The site on this bacterial acylphosphatase poses a mixed chemical problem: hydrophobic side chains lie among positive charges and exposed loop backbone. A binder must cover the greasy parts while giving hydrogen-bond partners to the polar groups it buries. The binder here is a nanobody, and numbering runs sequentially along each chain rather than by an antibody scheme.

Target sequence: MERLAVRFTGLVQGVGFRMTAQAVAKDLRLTGWVRNEADGSVLMHVQGPPEVLARCLEQIPRKTFGRVDNAQSSPLPVERDETGFEIRH

Starting nanobody: QVQLVESGGGLVRTGGSLRLSCAASGSNIRILGHKWYRQAPGLQREWIATIKLDGETYYASSVEGRFTGSRENEETVYLYLNNLEPEDTAVYYCEVFVSRSSLNYWGQGTQVTVSS

Backbone model:
Amino acid sequence: MERLAVRFTGLVQGVGFRMTAQAVAKDLRLTGWVRNEADGSVLMHVQGPPEVLARCLEQIPRKTFGRVDNAQSSPLPVERDETGFEIRH
Amino acid sequence: QVQLVESGGGLVRTGGSLRLSCAASGSNIRILGHKWYRQAPGLQREWIATIKLDGETYYASSVEGRFTGSRENEETVYLYLNNLEPEDTAVYYCEVFVSRSSLNYWGQGTQVTVSS
């Protein structure tokens, strides 16, 4: 069980990106949230088994209507008792 | 608002080919890309292809190498189905995202039936 902060850059706002990320994460039974950032990036916190997290990060660029130019991840402490994957504002 | 029509389905023999089309229309719309899905009876809808606005295409492993997507223009894309097998029998759906409404739209689907 690991948790990542992932910052996506590219054509990622105004393209339904957060909805795509949520759908991918839910299909993989991952928990966390995704939010648009003021600088035009999208920030995602995502938690689950490391190999499933890797699949999530592979699938989002393939399924988005937009374009991911970069996805930079960094480790976070695991959140206890987190459920679901939500879109934040 | 937005109307989305899939077409090109039909009955074909194993090993055959079909071309599906997805045409979106509506006033004052901006389509950001197209996705293809399919749903066989009793199964969940399966993502099979993304055709991005810039022409890049991505495929599910179950269809990669056999299916090819292409973009005619902002509103219209095709999905070429080659080397069809009975397991490809499904209703094929197109999804678009419209930036101005921030909504997804789906067509009614087009039936593909592959006979042995």

All structures and outcomes are computed, and none is measured. Each trial is compared with the parent sequence, the best design up to that point.

## Trial 1: position 32

Q: Binder L32, in CDR1, rests against target V15. What follows from changing L to I at position 32?

A: The modelled interface improves, and this variant becomes the parent sequence. I32 touches both V15 and F65 of the target, and binder K52 gains a hydrogen bond to the target's T64 backbone. Branching nearer the backbone may suit this hydrophobic patch.

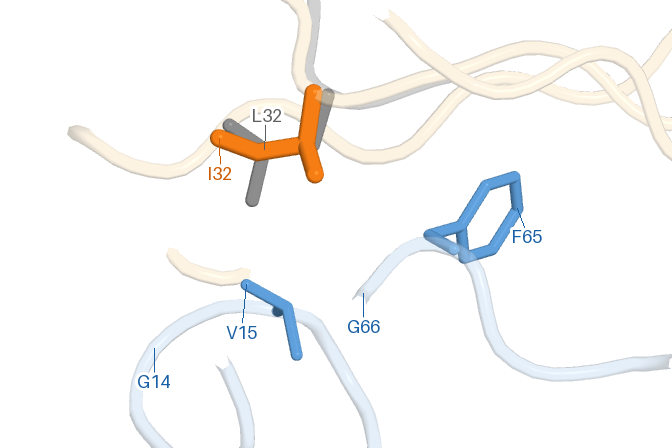
L to I at position 32 near target V15 and F65, with the old side chain gray, the new one orange and target residues blue. Throughout, dashed lines are the polar contacts of just the one model drawn; a bond that most other predictions lack is treated as absent in the text.

## Trial 2: position 97

Q: In CDR3, binder F97 covers target G14, V15, G16 and F65. How does F to L at position 97 fare?

A: Predicted affinity decreases, so F97 stays. Leucine keeps V15 and F65 but loses the glycines, and the bond from binder K52 to target T64 disappears. A broad ring probably covers the flat glycine surface better.

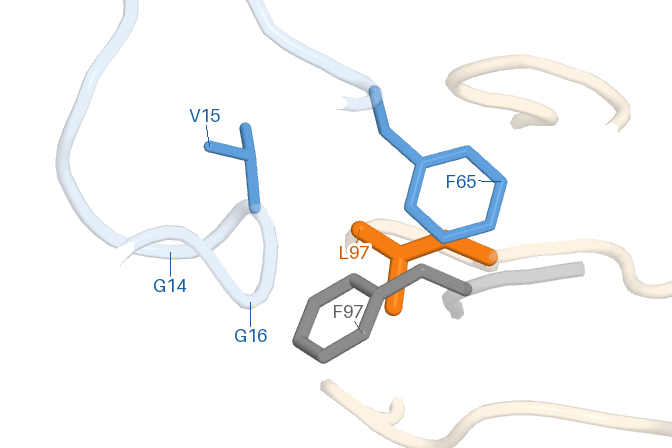
F to L at position 97, with target G14, V15, G16 and F65.

## Trial 3: position 33

Q: Binder G33 only grazes target F65. What does G to Y at position 33 do?

A: The mutation is predicted to be severely damaging and is dropped. No reliable binding pose emerges. There may be no room for a ring, or CDR1 may need glycine's backbone freedom.

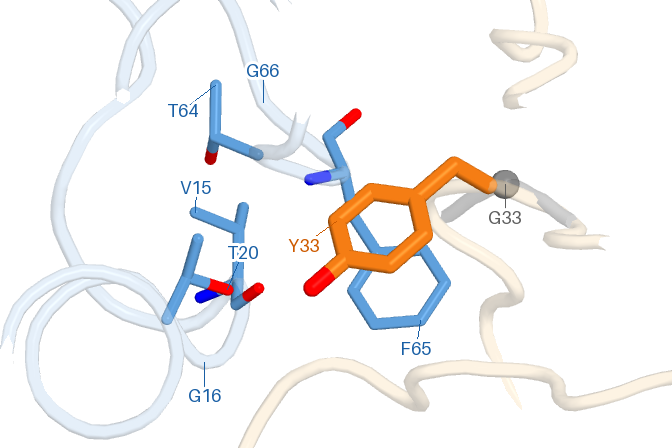
G to Y at position 33, overlaid on the parent's pose, with target V15, T20, T64 and F65.

## Trial 4: positions 33 and 58

Q: Binder G33 skims target F65, and Y58 in CDR2 lies against target R62. What happens with G to N at position 33 plus Y to S at position 58?

A: The modelled interface deteriorates sharply, and neither mutation is kept. The nanobody cannot be placed with confidence. Asparagine could crowd position 33 and serine could leave R62 uncovered, but the pair does not separate these effects.

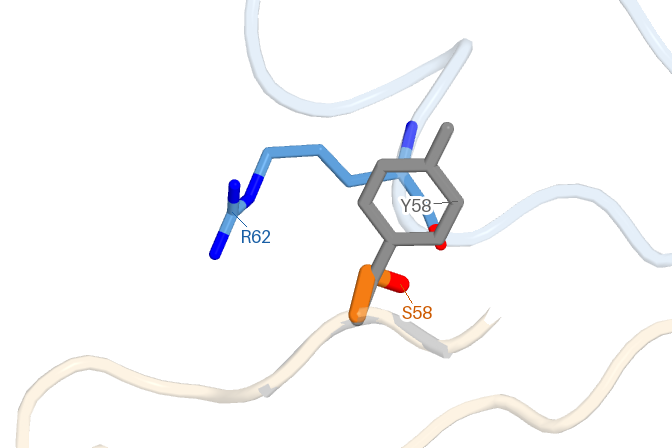
Y to S at position 58, overlaid on the parent's pose, with target R62.

## Trial 5: positions 32 and 104

Q: Binder I32 contacts target V15 and F65, while N104 in CDR3 brushes target M19. What comes of I to L at position 32 with N to F at position 104?

A: The pair is predicted to be damaging and is set aside. F104 reaches target M19 and F65, but L32 loses F65. Hydrogen bonds from binder K35 to target T20 and from binder K52 to target T64 also vanish. Undoing trial 1 plausibly contributes, leaving the effect of F104 uncertain.

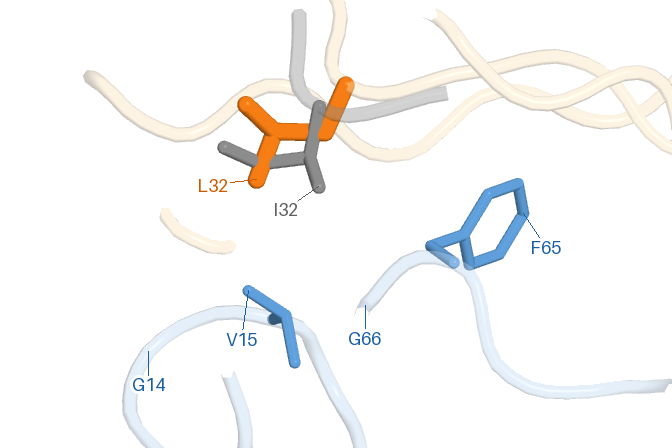
I to L at position 32, with target V15 and F65.

## Trial 6: position 32

Q: With binder I32 against target V15 and F65, what is the effect of I to P at position 32?

A: Proline is predicted to be tolerated, with no clear gain, so the parent sequence stands. P32 keeps both contacts. Binder S99 adds a hydrogen bond to the target's G14 backbone, and binder N104 settles against target M19. The compact ring seems an adequate substitute for isoleucine.

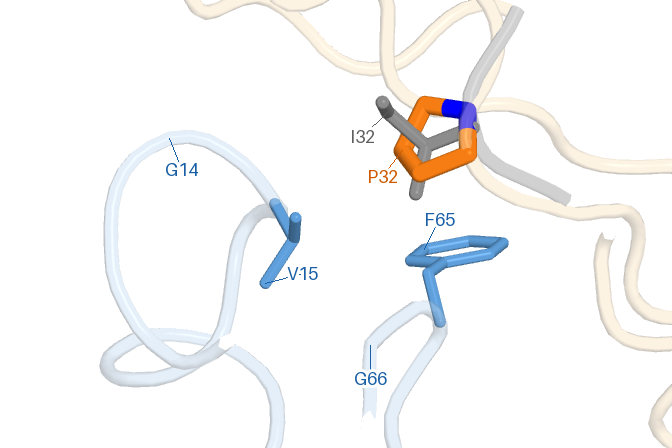
I to P at position 32, with target G14, V15 and F65.

## Trial 7: positions 33 and 99

Q: Binder G33 and S99 make glancing contact with target F65 and G14, respectively. How does G to N at position 33 fare alongside S to H at position 99?

A: Predicted affinity decreases steeply, and both are discarded. No dependable pose is found. Every variant replacing G33 has lost the pose, which suggests that glycine matters, although asparagine is never tested alone.

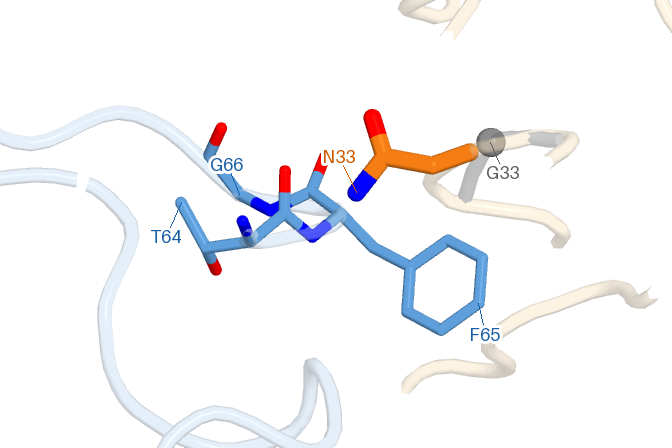
G to N at position 33, overlaid on the parent's pose, with target T64, F65 and G66.

## Trial 8: position 35

Q: Binder K35 hydrogen-bonds to target T20 and the K63 backbone, and lies along F65. What follows from K to Y at position 35?

A: The modelled interface deteriorates greatly, so lysine remains. The variant has no trustworthy pose. A rigid ring probably cannot reproduce the way lysine runs past F65 to offer a charged hydrogen-bond donor.

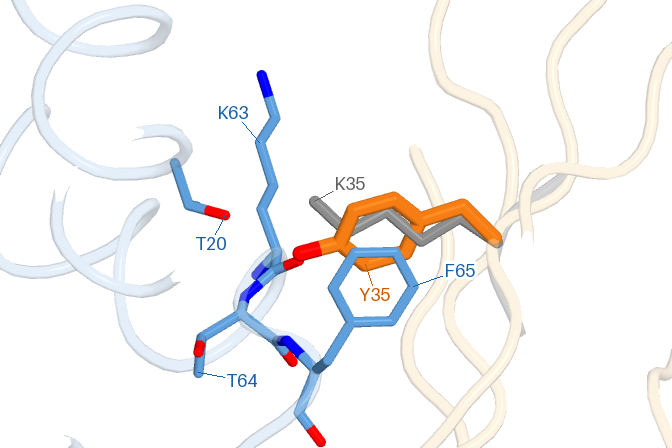
K to Y at position 35, overlaid on the parent's pose, with target T20, K63 and F65.

## Trial 9: position 34

Q: Binder H34 has only marginal contact with target F65. What does H to V at position 34 do?

A: Valine is predicted to be highly damaging and is not kept. The binding pose becomes uncertain. The contacts do not explain this, though H34 may support the shape of CDR1.

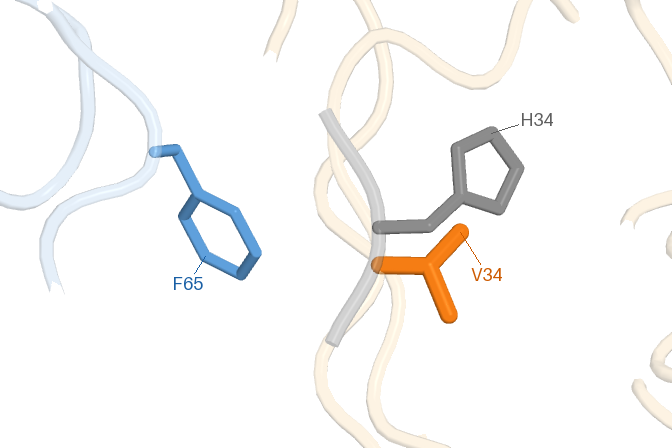
H to V at position 34, with target F65.

## Trial 10: positions 32 and 34

Q: Binder I32 meets target V15 and F65, and H34 grazes F65. What happens with I to V at position 32 and H to Y at position 34?

A: Predicted affinity decreases, leaving the parent sequence unchanged. The new residues make much the same contacts, but binder K52 loses its bond to target T64. Either mutation could be responsible. The pose survives, hinting that position 34 accepts a ring more readily than valine.

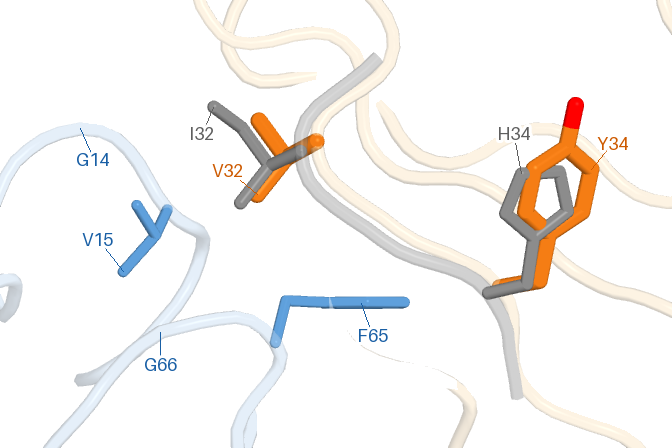
I to V at position 32 and H to Y at position 34, with target V15 and F65.

## Trial 11: position 50

Q: In CDR2, binder T50 hydrogen-bonds to the target's R62 backbone. How does T to H at position 50 fare?

A: The modelled interface deteriorates severely, and threonine stays. No convincing pose remains. Histidine can form hydrogen bonds too, but is probably too bulky this close to the target backbone.

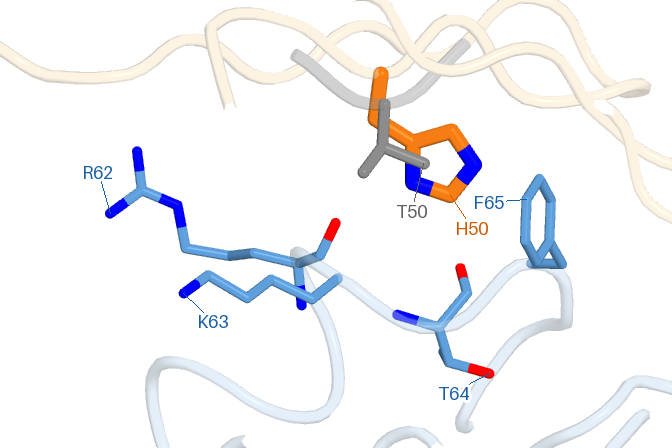
T to H at position 50, overlaid on the parent's pose, with target R62, K63, T64 and F65.

## Trial 12: positions 58 and 97

Q: Binder Y58 leans on target R62, and F97 covers target G14, V15, G16 and F65. What comes of Y to E at position 58 with F to L at position 97?

A: Together they are predicted to be advantageous, and both enter the parent sequence. E58 keeps contact with R62 and adds a salt bridge, while L97 touches V15 and F65. Binder T50 shifts its hydrogen bond from the target's R62 backbone to that of K63, and nestles against K63 and F65. Binder I32 loses its contacts with V15 and F65.

Because L97 alone was unfavorable in trial 2, the charge pairing at position 58 is the likely source of the gain, though E58 is never tested by itself.

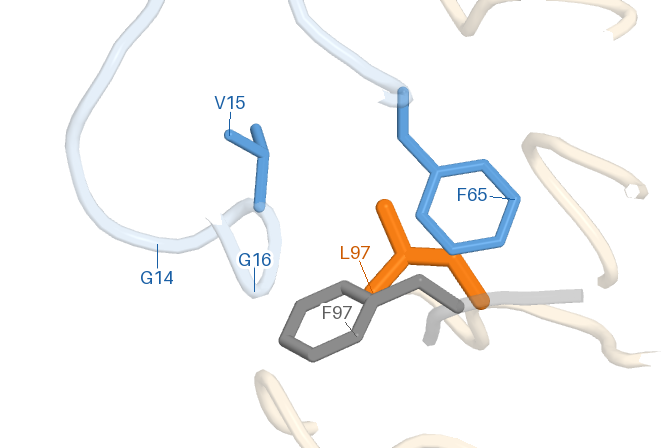
F to L at position 97, with target G14, V15, G16 and F65.

## Trial 13: position 54

Q: Binder D54, in CDR2, just reaches target R67. What is the effect of D to E at position 54?

A: Predicted affinity decreases, so D54 is retained. E54 forms a salt bridge with R67 and touches target L11, but binder L53 loses target V15 and binder E95 loses target F65. The new charge pair may come at the expense of more valuable packing.

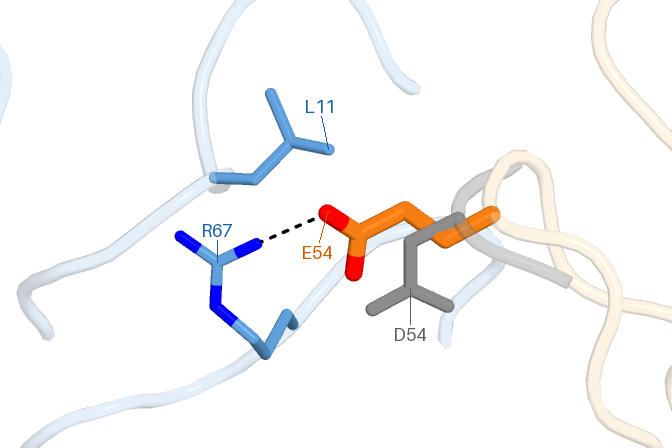
D to E at position 54, with target L11 and R67.

## Trial 14: position 53

Q: Binder L53 contacts target L11 and V15, and shares a backbone-to-backbone hydrogen bond with F65. What follows from L to I at position 53?

A: The modelled interface improves, and I53 joins the parent sequence. It keeps L11 and the backbone bond, while trading contact with V15 for contact with F65. Isoleucine's shape may fit better beside that aromatic ring.

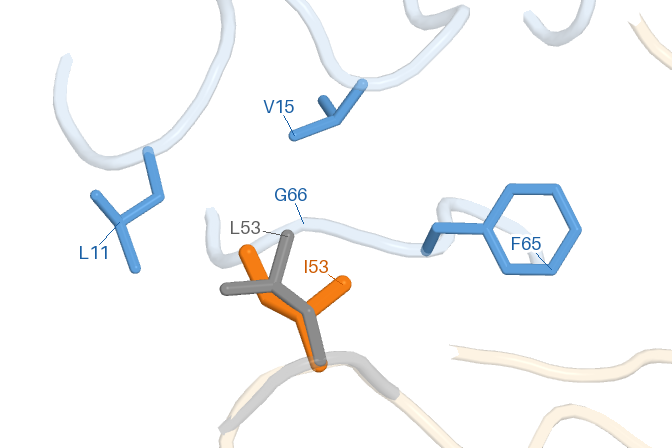
L to I at position 53, with target L11, V15 and F65.

## Trial 15: positions 52 and 54

Q: Binder K52 lies against target F65 and hydrogen-bonds to the backbone of P61, T64 and G66, while D54 skims target R67. What happens with K to V at position 52 plus D to G at position 54?

A: The combination is predicted to be very damaging and is rejected. It yields no credible pose. Valine cannot supply lysine's hydrogen bonds, a likely cause, but glycine may also loosen CDR2.

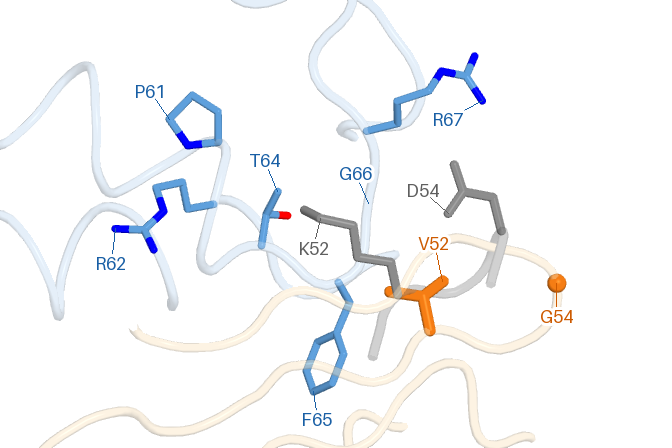
K to V at position 52 and D to G at position 54, overlaid on the parent's pose, with target P61, T64, F65, G66 and R67.

## Trial 16: position 35

Q: Binder K35 still bonds to target T20 and the K63 backbone while flanking F65. How does K to M at position 35 fare?

A: Predicted affinity decreases sharply, and K35 stays. The pose is again unresolved. Methionine is similarly long and flexible, so this result and trial 8 both point to the importance of lysine's charged tip.

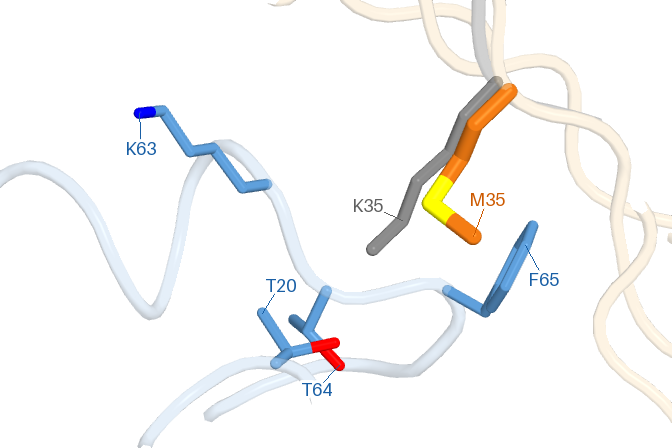
K to M at position 35, overlaid on the parent's pose, with target T20, K63 and F65.

## The resulting design

The best design comes from trial 14. It carries L to I at positions 32 and 53, Y to E at position 58 and F to L at position 97. Its modelled interface is far better than the starting one, though predicted with only moderate confidence.

Final nanobody: QVQLVESGGGLVRTGGSLRLSCAASGSNIRIIGHKWYRQAPGLQREWIATIKIDGETEYASSVEGRFTGSRENEETVYLYLNNLEPEDTAVYYCEVLVSRSSLNYWGQGTQVTVSS

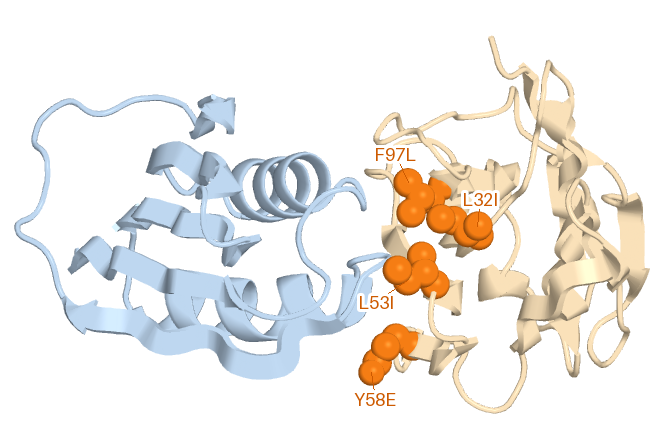
The final complex, with the target pale blue, the binder pale orange and side chains that differ from the start as orange spheres.

## What this target wants

The predictions favor a binder that surrounds target F65 and satisfies the backbone beside it. Binder I53 and L97 supply hydrophobic contact, extending to target L11 and V15, while E95 also lies against F65. Lysines at binder positions 35 and 52 appear central, pairing long chains with hydrogen-bond donors. A small polar residue suits position 50, and glutamate at 58 complements target R62. Binder W47 and the Y59 backbone, both unvaried, also engage this stretch of the target.

Isoleucine or proline suits position 32 on the earlier parent, although I32 no longer packs against the target in the final design. Leucine at 97 is supported only in company with E58.

The predictions argue against replacing G33, putting valine at 34, adding bulk at 50 or removing either lysine. They also discourage lengthening D54 to glutamate, where a new salt bridge comes with lost packing nearby.